# Tuning an antibody Fv against apoptosis inhibitor 5

The target was apoptosis inhibitor 5 from Rotaria sordida, possibly just one domain of the protein. Its binding site lay mostly on helices and mixed charged and nonpolar side chains.

Target sequence: MVDRIYDLYNVLNDKNGTNNSSEALDAYKNLIEAIKQGPQEKKLALQFIAKFCKNFPAEMTKTIEAVIDLCEDEDITIRKLAIKEFPTLVRASNDTLQRVIGVLIQLLQANDTSEVTQVQNSIMTIYHINPKGKIKAK

Starting Fv, heavy chain (HC) and light chain (LC): VH: EVQLEESGPELVRPGTSVKISCKASGYRFAIRSMGWVKQRPGHGFEWIGDIYPIDGDTTNNEKFRGKAILTADTSSSTAYMQLSSLTSEDSAVYFCARLRESPQGKVYWGQGTSVTVSS VL: DIVLTQAAFSNPVTLGASASISCRSSKSSLSSYLLTYLYWYLQKPGQSPQLLIYQNTKRASGAPDRFSGSGSGTDFTLRISRVEAEDVGVYYCAQDENSLLTFGGGTKLEIK

Backbone model:
């Protein structure tokens, strides 16, 4: 199963692979779904999604939903990795800002101090991402 | 434990509206999408749409555009579906359900709400 | 949009025998890179649906090991070895594509 994720990476990391080709899109969709599998797959998929998500703006809603699911994973390491990647998703699509901030504020209620610190760091990183406009707070 | 508790059965007249509720517990309601599914006797299931409670955004089956309006109240952890301009075709059992984690083998269904549209 | 086609009734089986339920998708899933987003549900009389199989072949928590999923492309099968009386109900395949969730029409398991 980990080997399949590296196959997806190779399709996405083709030297000219910028892109919207049907094969690249299918590979990215599988990468999103791999984030929902075992611990090794989750970690690799998060890393590769962070690298390629900007190329697939139409998939950003499903990407965020999958990353949110990992924020409630039983493994704190996976939860912290997922929380850490939210700024990257906001950079890739500013339309995600309001939902991502709302989620992170909810996650401040976590019991583990290191997890709350990661949530705070991600909020601060997003606050400093003020590209081309103002952040709409609610 | 995740629980989804739907409102009770509805008997309504054609041309009216009905609002079904789904009260959630056992998880962070605000950050998980909630789906709605229609089941008519002798027919399969039809997905109506999903709502994301924290911002109210929805994904809707085009077949139900103008028929179903999804809302959520995060303070009460309750999702709502309003059905309008009721006809006999709307007589069905309606489920709220968390289905978006099905790729991970995790699904949660309400008990279903029967809606009967009678003249 | 995906259309999932199932026969309304299975071939009747005796208790303890094997049963097979077919599902045909209008959209092929043949890439070796893709996960197959095919699911199998059982709805027993008077109950909410219960997930049996996800990702085409993986058993959900609580699903008996006599249930197995198989298939690829457009043709998928749920197999039930050693059918028990408690397996009576309607079996649905389902598929998620681009956030659109589609269900098959359901196949009623008949026991002789």
């Amino acid at each position: 199963m980990v080997d399949r994720i590296y196959d997806l990476y190779n399709v996405l990391n083709d030297k000219n692979g910028t892109n919207n080709s049907s094969e690249a899109l299918d590979a990215y969709k599988n990468l999103i779904e791999a984030i929902k599998q075992g611990p090794q797959e989750k970690k690799l998929a998060l890393q590769f999604i962070a690298k390629f998500c900007k190329n697939f703006p139409a998939e950003m809603t499903k990407t965020i939903e999958a990353v949110i699911d990992l924020c409630e994973d039983e493994d704190i390491t996976i939860r912290k990795l997922a929380i850490k990647e939210f700024p990257t998703l906001v950079r890739a699509s500013n339309d995600t800002l309001q939902r991502v901030i709302g989620v992170l504020i909810q996650l401040l209620q976590a019991n583990d101090t290191s997890e709350v610190t990661q949530v705070q760091n991600s909020i601060m990183t997003i606050y400093h991402i003020n590209p081309k406009g103002k952040i709409k707070a609610k | 434990e995740v629980q989804l508790e739907e409102s009770g059965p509805e008997l309504v007249r054609p041309g009216t509206s009905v609002k079904i509720s789904c009260k959630a517990s056992g998880y962070r309601f605000a950050i998980r999408s909630m789906g709605w599914v229609k089941q008519r006797p002798g027919h399969g299931f039809e997905w109506i749409g999903d709502i994301y409670p924290i911002d109210g955004d929805t994904t809707n089956n085009e077949k139900f555009r103008g028929k179903a309006i999804l809302t959520a109240d995060t303070s009460s952890s309750t999702a709502y579906m309003q059905l309008s301009s009721l006809t006999s075709e709307d007589s069905a059992v309606y489920f709220c359900a968390r289905l978006r984690e099905s790729p991970q083998g995790k699904v949660y269904w309400g008990q279903g709400t029967s809606v009967t549209v009678s003249s | 949009d995906i259309v999932l086609t199932q026969a309304a009734f299975s071939n009747p089986v005796t208790l303890g025998a094997s049963a097979s339920i077919s599902c045909r998708s209008s959209k092929s899933s043949l890439s070796s890179y893709l996960l197959t987003y095919l699911y199998w549900y059982l709805q027993k009389p008077g109950q909410s649906p219960q997930l049996l199989i996800y990702q085409n072949t993986k058993r959900a928590s609580g699903a008996p090991d006599r249930f197995s999923g198989s298939g690829s492309g457009t043709d998928f099968t749920l197999r039930i070895s050693r059918v028990e009386a408690e397996d009576v109900g309607v079996y649905y395949c389902a598929q998620d594509e681009n956030s659109l969730l589609t269900f098959g029409g359901g196949t009623k398991l008949e026991i002789k």

All structures were modelled and all outcomes were computed from them, so nothing here was measured. Numbering runs sequentially along each chain. Antibody residues carry HC or LC, and unprefixed residues belong to the target.

At the start, HC R28 and HC R32 formed salt bridges with E72, the latter also with D69. HC I31 rested on I68, V103 and Q106, while HC D55 and HC D57 paired with R99. LC CDR1 lay near R4, N30 and E33. Each variant was compared with the parent sequence, the best design up to that point.

## The CDR3 loops, LC CDR1 and the R99 site

Scoring HC P103Q with LC Y33D suggested better predicted binding. The proline had only grazed K36, whereas glutamine packed against D69 and hydrogen-bonded to it. The LC aspartate gave up the tyrosine's packing on L8 and backbone hydrogen bond to N30. The new glutamine contact plausibly drove the gain, though neither edit was isolated. Both entered the parent sequence.

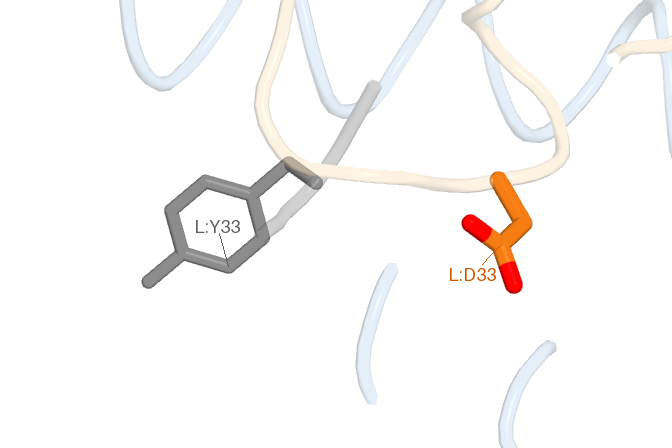
LC Y33D, with the old side chain gray and the new one orange; target residues, blue in these close-ups, are too distant to appear here. In every panel, a dashed line is a polar contact in that particular model; only those that persist from model to model count as bonds in the text.

HC D57W with LC L35I pushed predicted binding sharply downward. Tryptophan could lie against R99 but could not replace the aspartate's salt bridge. The LC leucine had packed on D26, K29 and N30, while isoleucine, which branches nearer the backbone, only brushed N30. Either loss could have mattered.

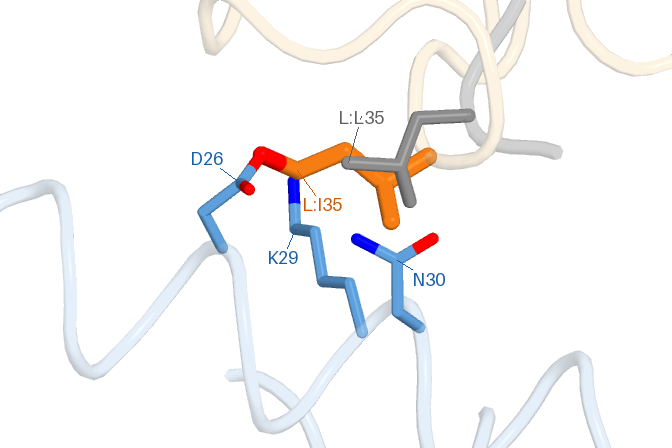
LC L35I beside target D26, K29 and N30.

The variant with HC S102A and LC N98F was expected to bind much less tightly than the parent sequence. The serine had lightly touched K36 and D69, and the asparagine K29; neither replacement held a steady contact. Such small losses hardly explained the drop, but the pose also shifted and HC Q103 left D69.

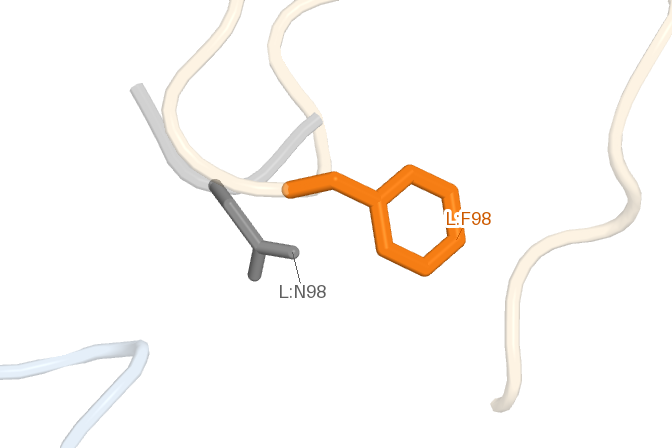
LC N98F, with no target residue near enough to draw.

Relative to the parent sequence, HC D57H was predicted to bind far worse. Histidine, lacking a negative charge, traded the salt bridge with R99 for a glancing contact. HC Q103 also lost D69, and HC I31 lost E72. This lone edit suggested that the acid helped seat the wider HC interface.

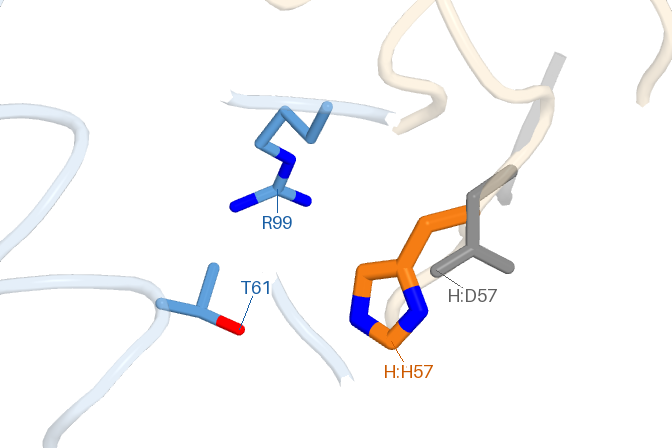
HC D57H near target T61 and R99.

## HC CDR1 and the surface around I68 and E72

When HC I31L and HC Y52F went into the binder, predicted affinity fell. Leucine kept V103 and Q106 but lost the isoleucine's packing on I68 and E72. Phenylalanine, lacking the hydroxyl, gave up E65 and its hydrogen bond, stayed on R99 and picked up I68 and V103. The pairing left each edit's share unresolved.

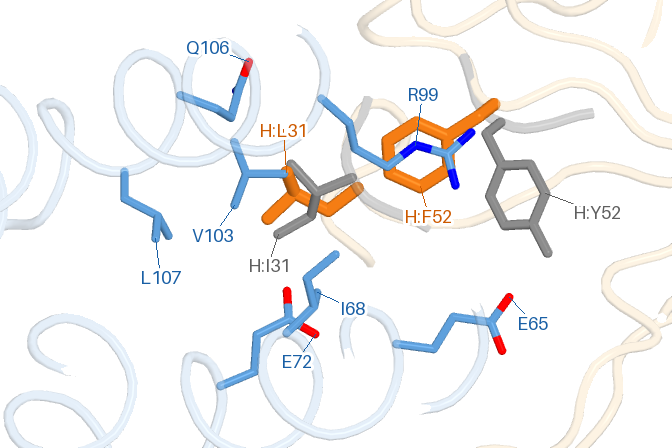
HC I31L and HC Y52F among target E65, I68, E72, R99, V103 and Q106.

The pair HC R28F and HC R32G was classed as strongly affinity-reducing in the prediction. HC R28 had only skimmed E72, L107 and A110 in this parent, but HC R32 had bridged both D69 and E72. The variant could not be placed reliably on the target, so its contacts were unknown. Removing two positive charges facing an acidic patch was a plausible cause.

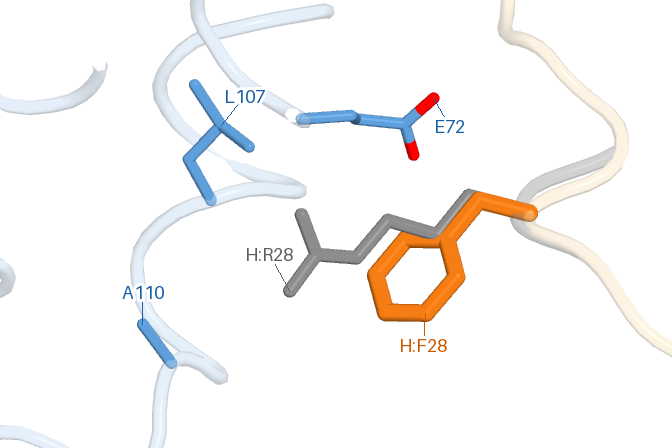
HC R28F laid onto the parent's pose, near target E72, L107 and A110.

Scoring HC R32H with LC Y37H pointed to poorer predicted binding. The HC histidine packed on E72 but made neither of arginine's salt bridges, as might be expected of a shorter, mostly neutral side chain. The LC histidine preserved tyrosine's hydrogen bond and packing with E33, leaving the HC edit the likelier cause.

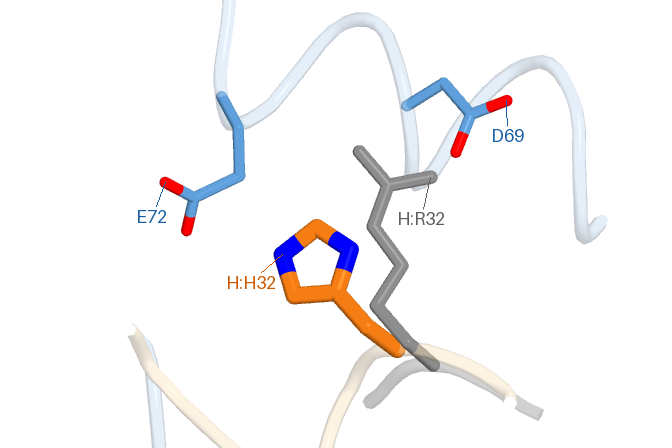
HC R32H beside target D69 and E72.

HC I31L with LC S99G moved predicted binding downward. Leucine again held V103 and Q106 while losing I68 and E72, and glycine removed only a faint touch on K62. Although HC I31L was never tested alone, the repeated loss suggested that isoleucine's shape suited this surface better. The parent sequence still carried only the first pair of edits.

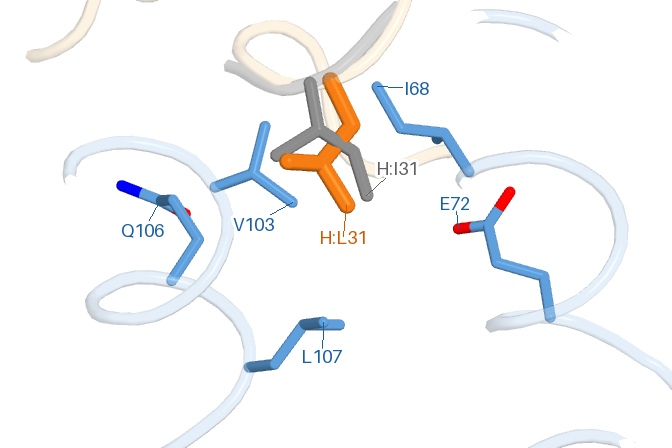
HC I31L among target I68, E72, V103, Q106 and L107.

## LC CDR1 around E33, and HC CDR2 around G102

The LC D33R variant was expected to bind more tightly than the parent sequence. Aspartate had made no steady contact, whereas arginine reached E33 to form a salt bridge and packed along K29. That pairing apparently outweighed repulsion from the lysine's charge, perhaps helped by a new bridge from HC E101 to K36. The edit was carried forward.

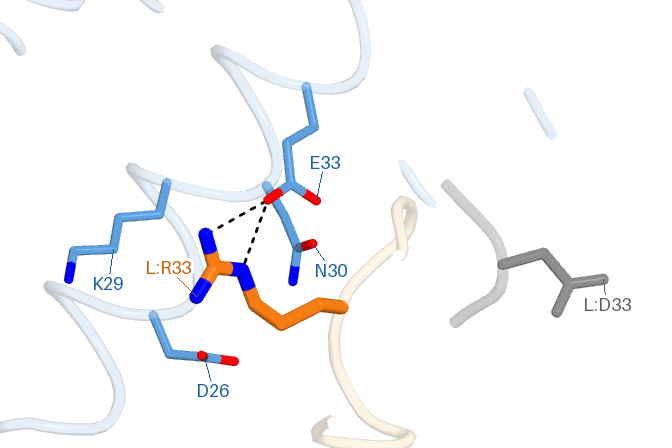
LC D33R with target D26, K29, N30 and E33.

Against this new parent, HC I54H with HC D57S was predicted to bind much worse. Histidine retained the isoleucine's packing on R99 and G102 but lost Q106. Serine lost the R99 salt bridge and found no steady partner, and the pose shifted. Large, aromatic and now small replacements for HC D57 had all accompanied steep drops, implicating the missing charge.

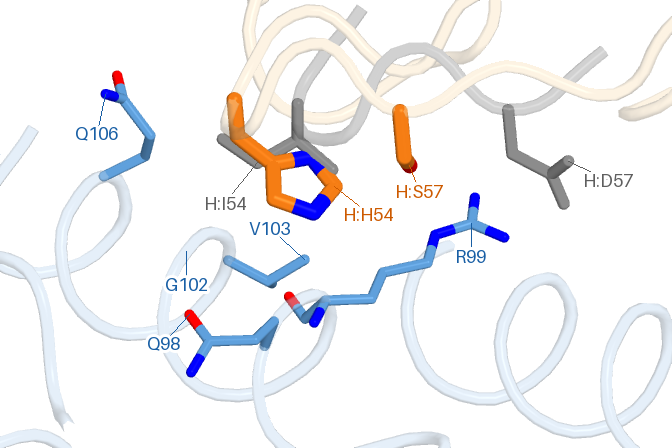
HC I54H and HC D57S near target Q98, R99, G102, V103 and Q106.

Putting HC R28W and LC L34W into the binder lowered predicted affinity. The HC tryptophan stayed on L107 but lost the salt bridge arginine made with E72 in this parent. The LC tryptophan kept most of leucine's contacts and added I5 and L8, though it no longer packed on E33. The broader nonpolar coverage seemingly did not offset those losses.

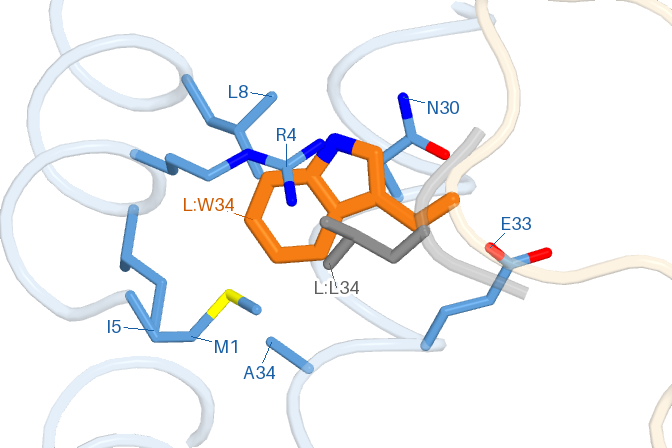
LC L34W against target M1, R4, I5, L8, N30, E33 and A34.

HC I54L came out as roughly affinity-neutral in the prediction. Leucine stayed on G102 and exchanged R99 and Q106 for V103, while nearby HC Y52 lost hold of E65. Glycine leaves room on a helix face, and either aliphatic shape seemed able to cover it. The parent sequence stayed unchanged.

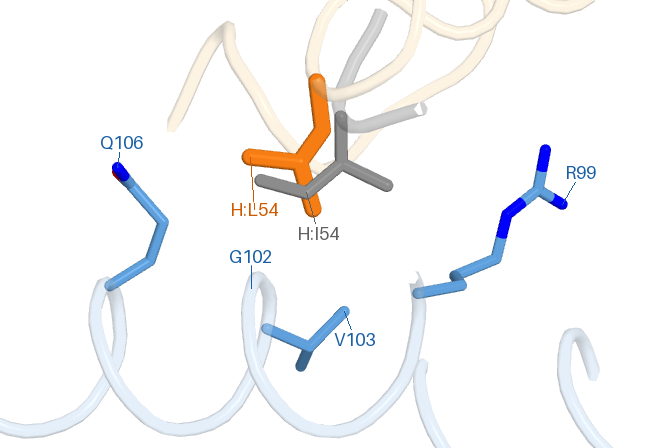
HC I54L beside target R99, G102, V103 and Q106.

Scoring LC L35F indicated weaker predicted binding. Leucine had packed on E33 and K36, with a backbone hydrogen bond to E33. Phenylalanine still touched E33 and reached M1, A34 and Q37, but lost K36 and that bond. The HC bonds to E65 and K36 also disappeared, so the ring may have disturbed the overall fit.

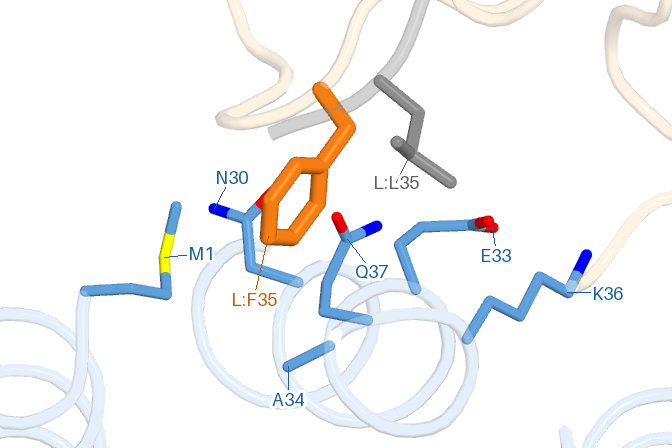
LC L35F among target M1, N30, E33, A34, K36 and Q37.

LC R33I with LC Y37H sent predicted binding downward. Isoleucine replaced the E33 salt bridge and K29 packing with only a backbone hydrogen bond to N30, while histidine again preserved the tyrosine's contacts with E33. The lost charge was the likelier explanation, although a cost from LC Y37H could not be excluded.

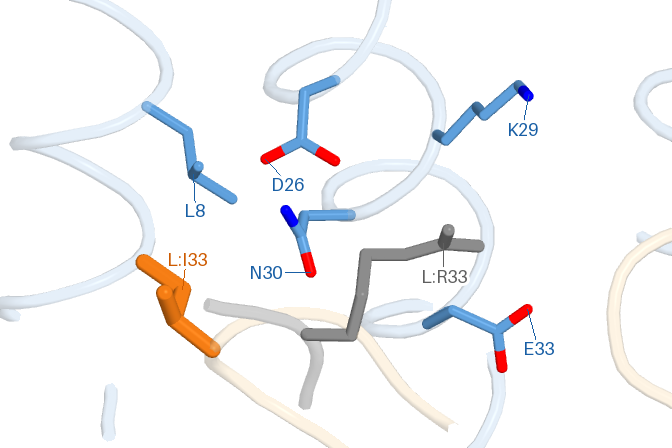
LC R33I near target L8, D26, K29, N30 and E33.

## The I68 and V103 patch, and the N30 flank

The variant with HC Y52F and HC I54L was expected to bind more tightly than the parent sequence. Phenylalanine exchanged E65 for I68 while staying on R99, and leucine again covered G102 and V103 in place of R99, G102 and Q106. Since HC I54L alone had been neutral, the ring's nonpolar contact probably helped, at least beside that leucine. The earlier decline with HC Y52F may therefore have reflected its partner, HC I31L. Both HC Y52F and HC I54L joined the parent sequence.

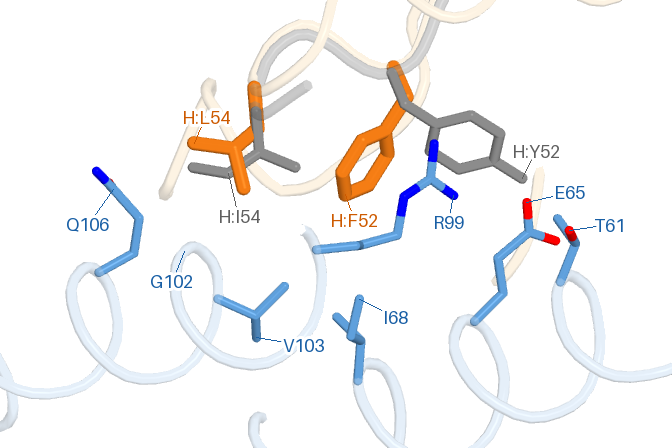
HC Y52F and HC I54L with target E65, I68, R99, G102, V103 and Q106.

Relative to that parent, HC R28K with LC L34A was predicted to bind far worse. Lysine kept the charge and the packing on L107, yet missed the E72 salt bridge. The LC leucine had covered M1, R4, N30, E33 and A34, with backbone hydrogen bonds to N30 and E33; alanine merely grazed D26 and N30. Neighboring LC S32 lost its hydrogen bonds too, suggesting that the loop had loosened.

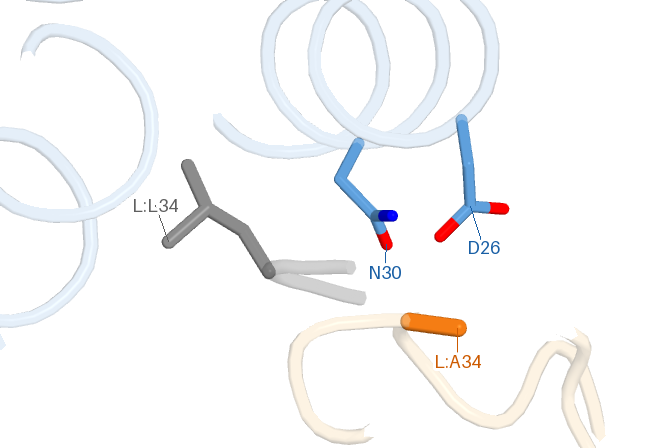
LC L34A near target D26 and N30.

With LC R33G in the binder, predicted affinity fell. Glycine only brushed R4, surrendering the E33 salt bridge and the packing on K29 and E33. LC S32 also lost backbone bonds to R4 and N30, so arginine may have both supplied charge and steadied the loop. The parent sequence was retained.

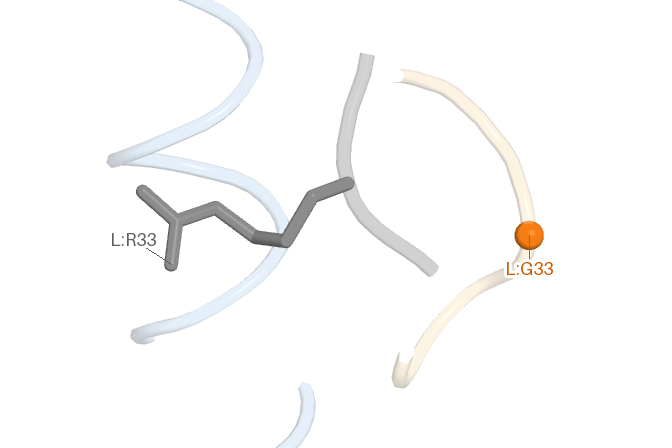
LC R33G, with no target residue within drawing range.

## What this target wants from a binder

The best design carried HC Y52F, HC I54L, HC P103Q and LC Y33R, the last reached by way of aspartate. It was predicted to bind far better than the start, with a confidently modelled interface.

Final Fv: VH: EVQLEESGPELVRPGTSVKISCKASGYRFAIRSMGWVKQRPGHGFEWIGDIFPLDGDTTNNEKFRGKAILTADTSSSTAYMQLSSLTSEDSAVYFCARLRESQQGKVYWGQGTSVTVSS VL: DIVLTQAAFSNPVTLGASASISCRSSKSSLSSRLLTYLYWYLQKPGQSPQLLIYQNTKRASGAPDRFSGSGSGTDFTLRISRVEAEDVGVYYCAQDENSLLTFGGGTKLEIK

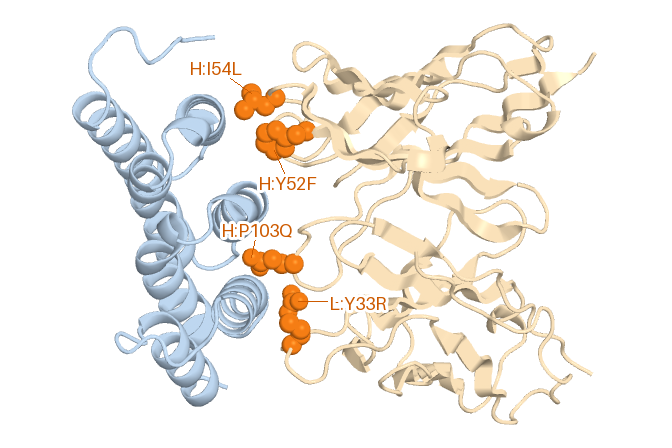
The final complex, with the target pale blue, the binder pale orange and the side chains that differ from the start as orange spheres.

The predictions favored matched charges at three sites: arginines at HC 28 and HC 32 facing the D69 and E72 patch, aspartate at HC 57 facing R99, and arginine at LC 33 facing E33. HC D55 also bridged R99 but was never varied. Glutamine at HC 103 offered hydrogen bonds to D73 and the backbone of D69.

For packing, they favored isoleucine at HC 31 and phenylalanine at HC 52 with leucine at HC 54, together covering I68, G102, V103 and Q106. Leucines at LC 34 and LC 35 suited the surface around N30, E33 and K36, where the loop's backbone also made hydrogen bonds.

They argued against removing the paired charges, especially at HC 57, and against shrinking, enlarging or reshaping the two LC leucines, though much of that evidence came from paired edits. Even conservative swaps, such as lysine at HC 28 or leucine at HC 31, appeared only in variants predicted to bind less well.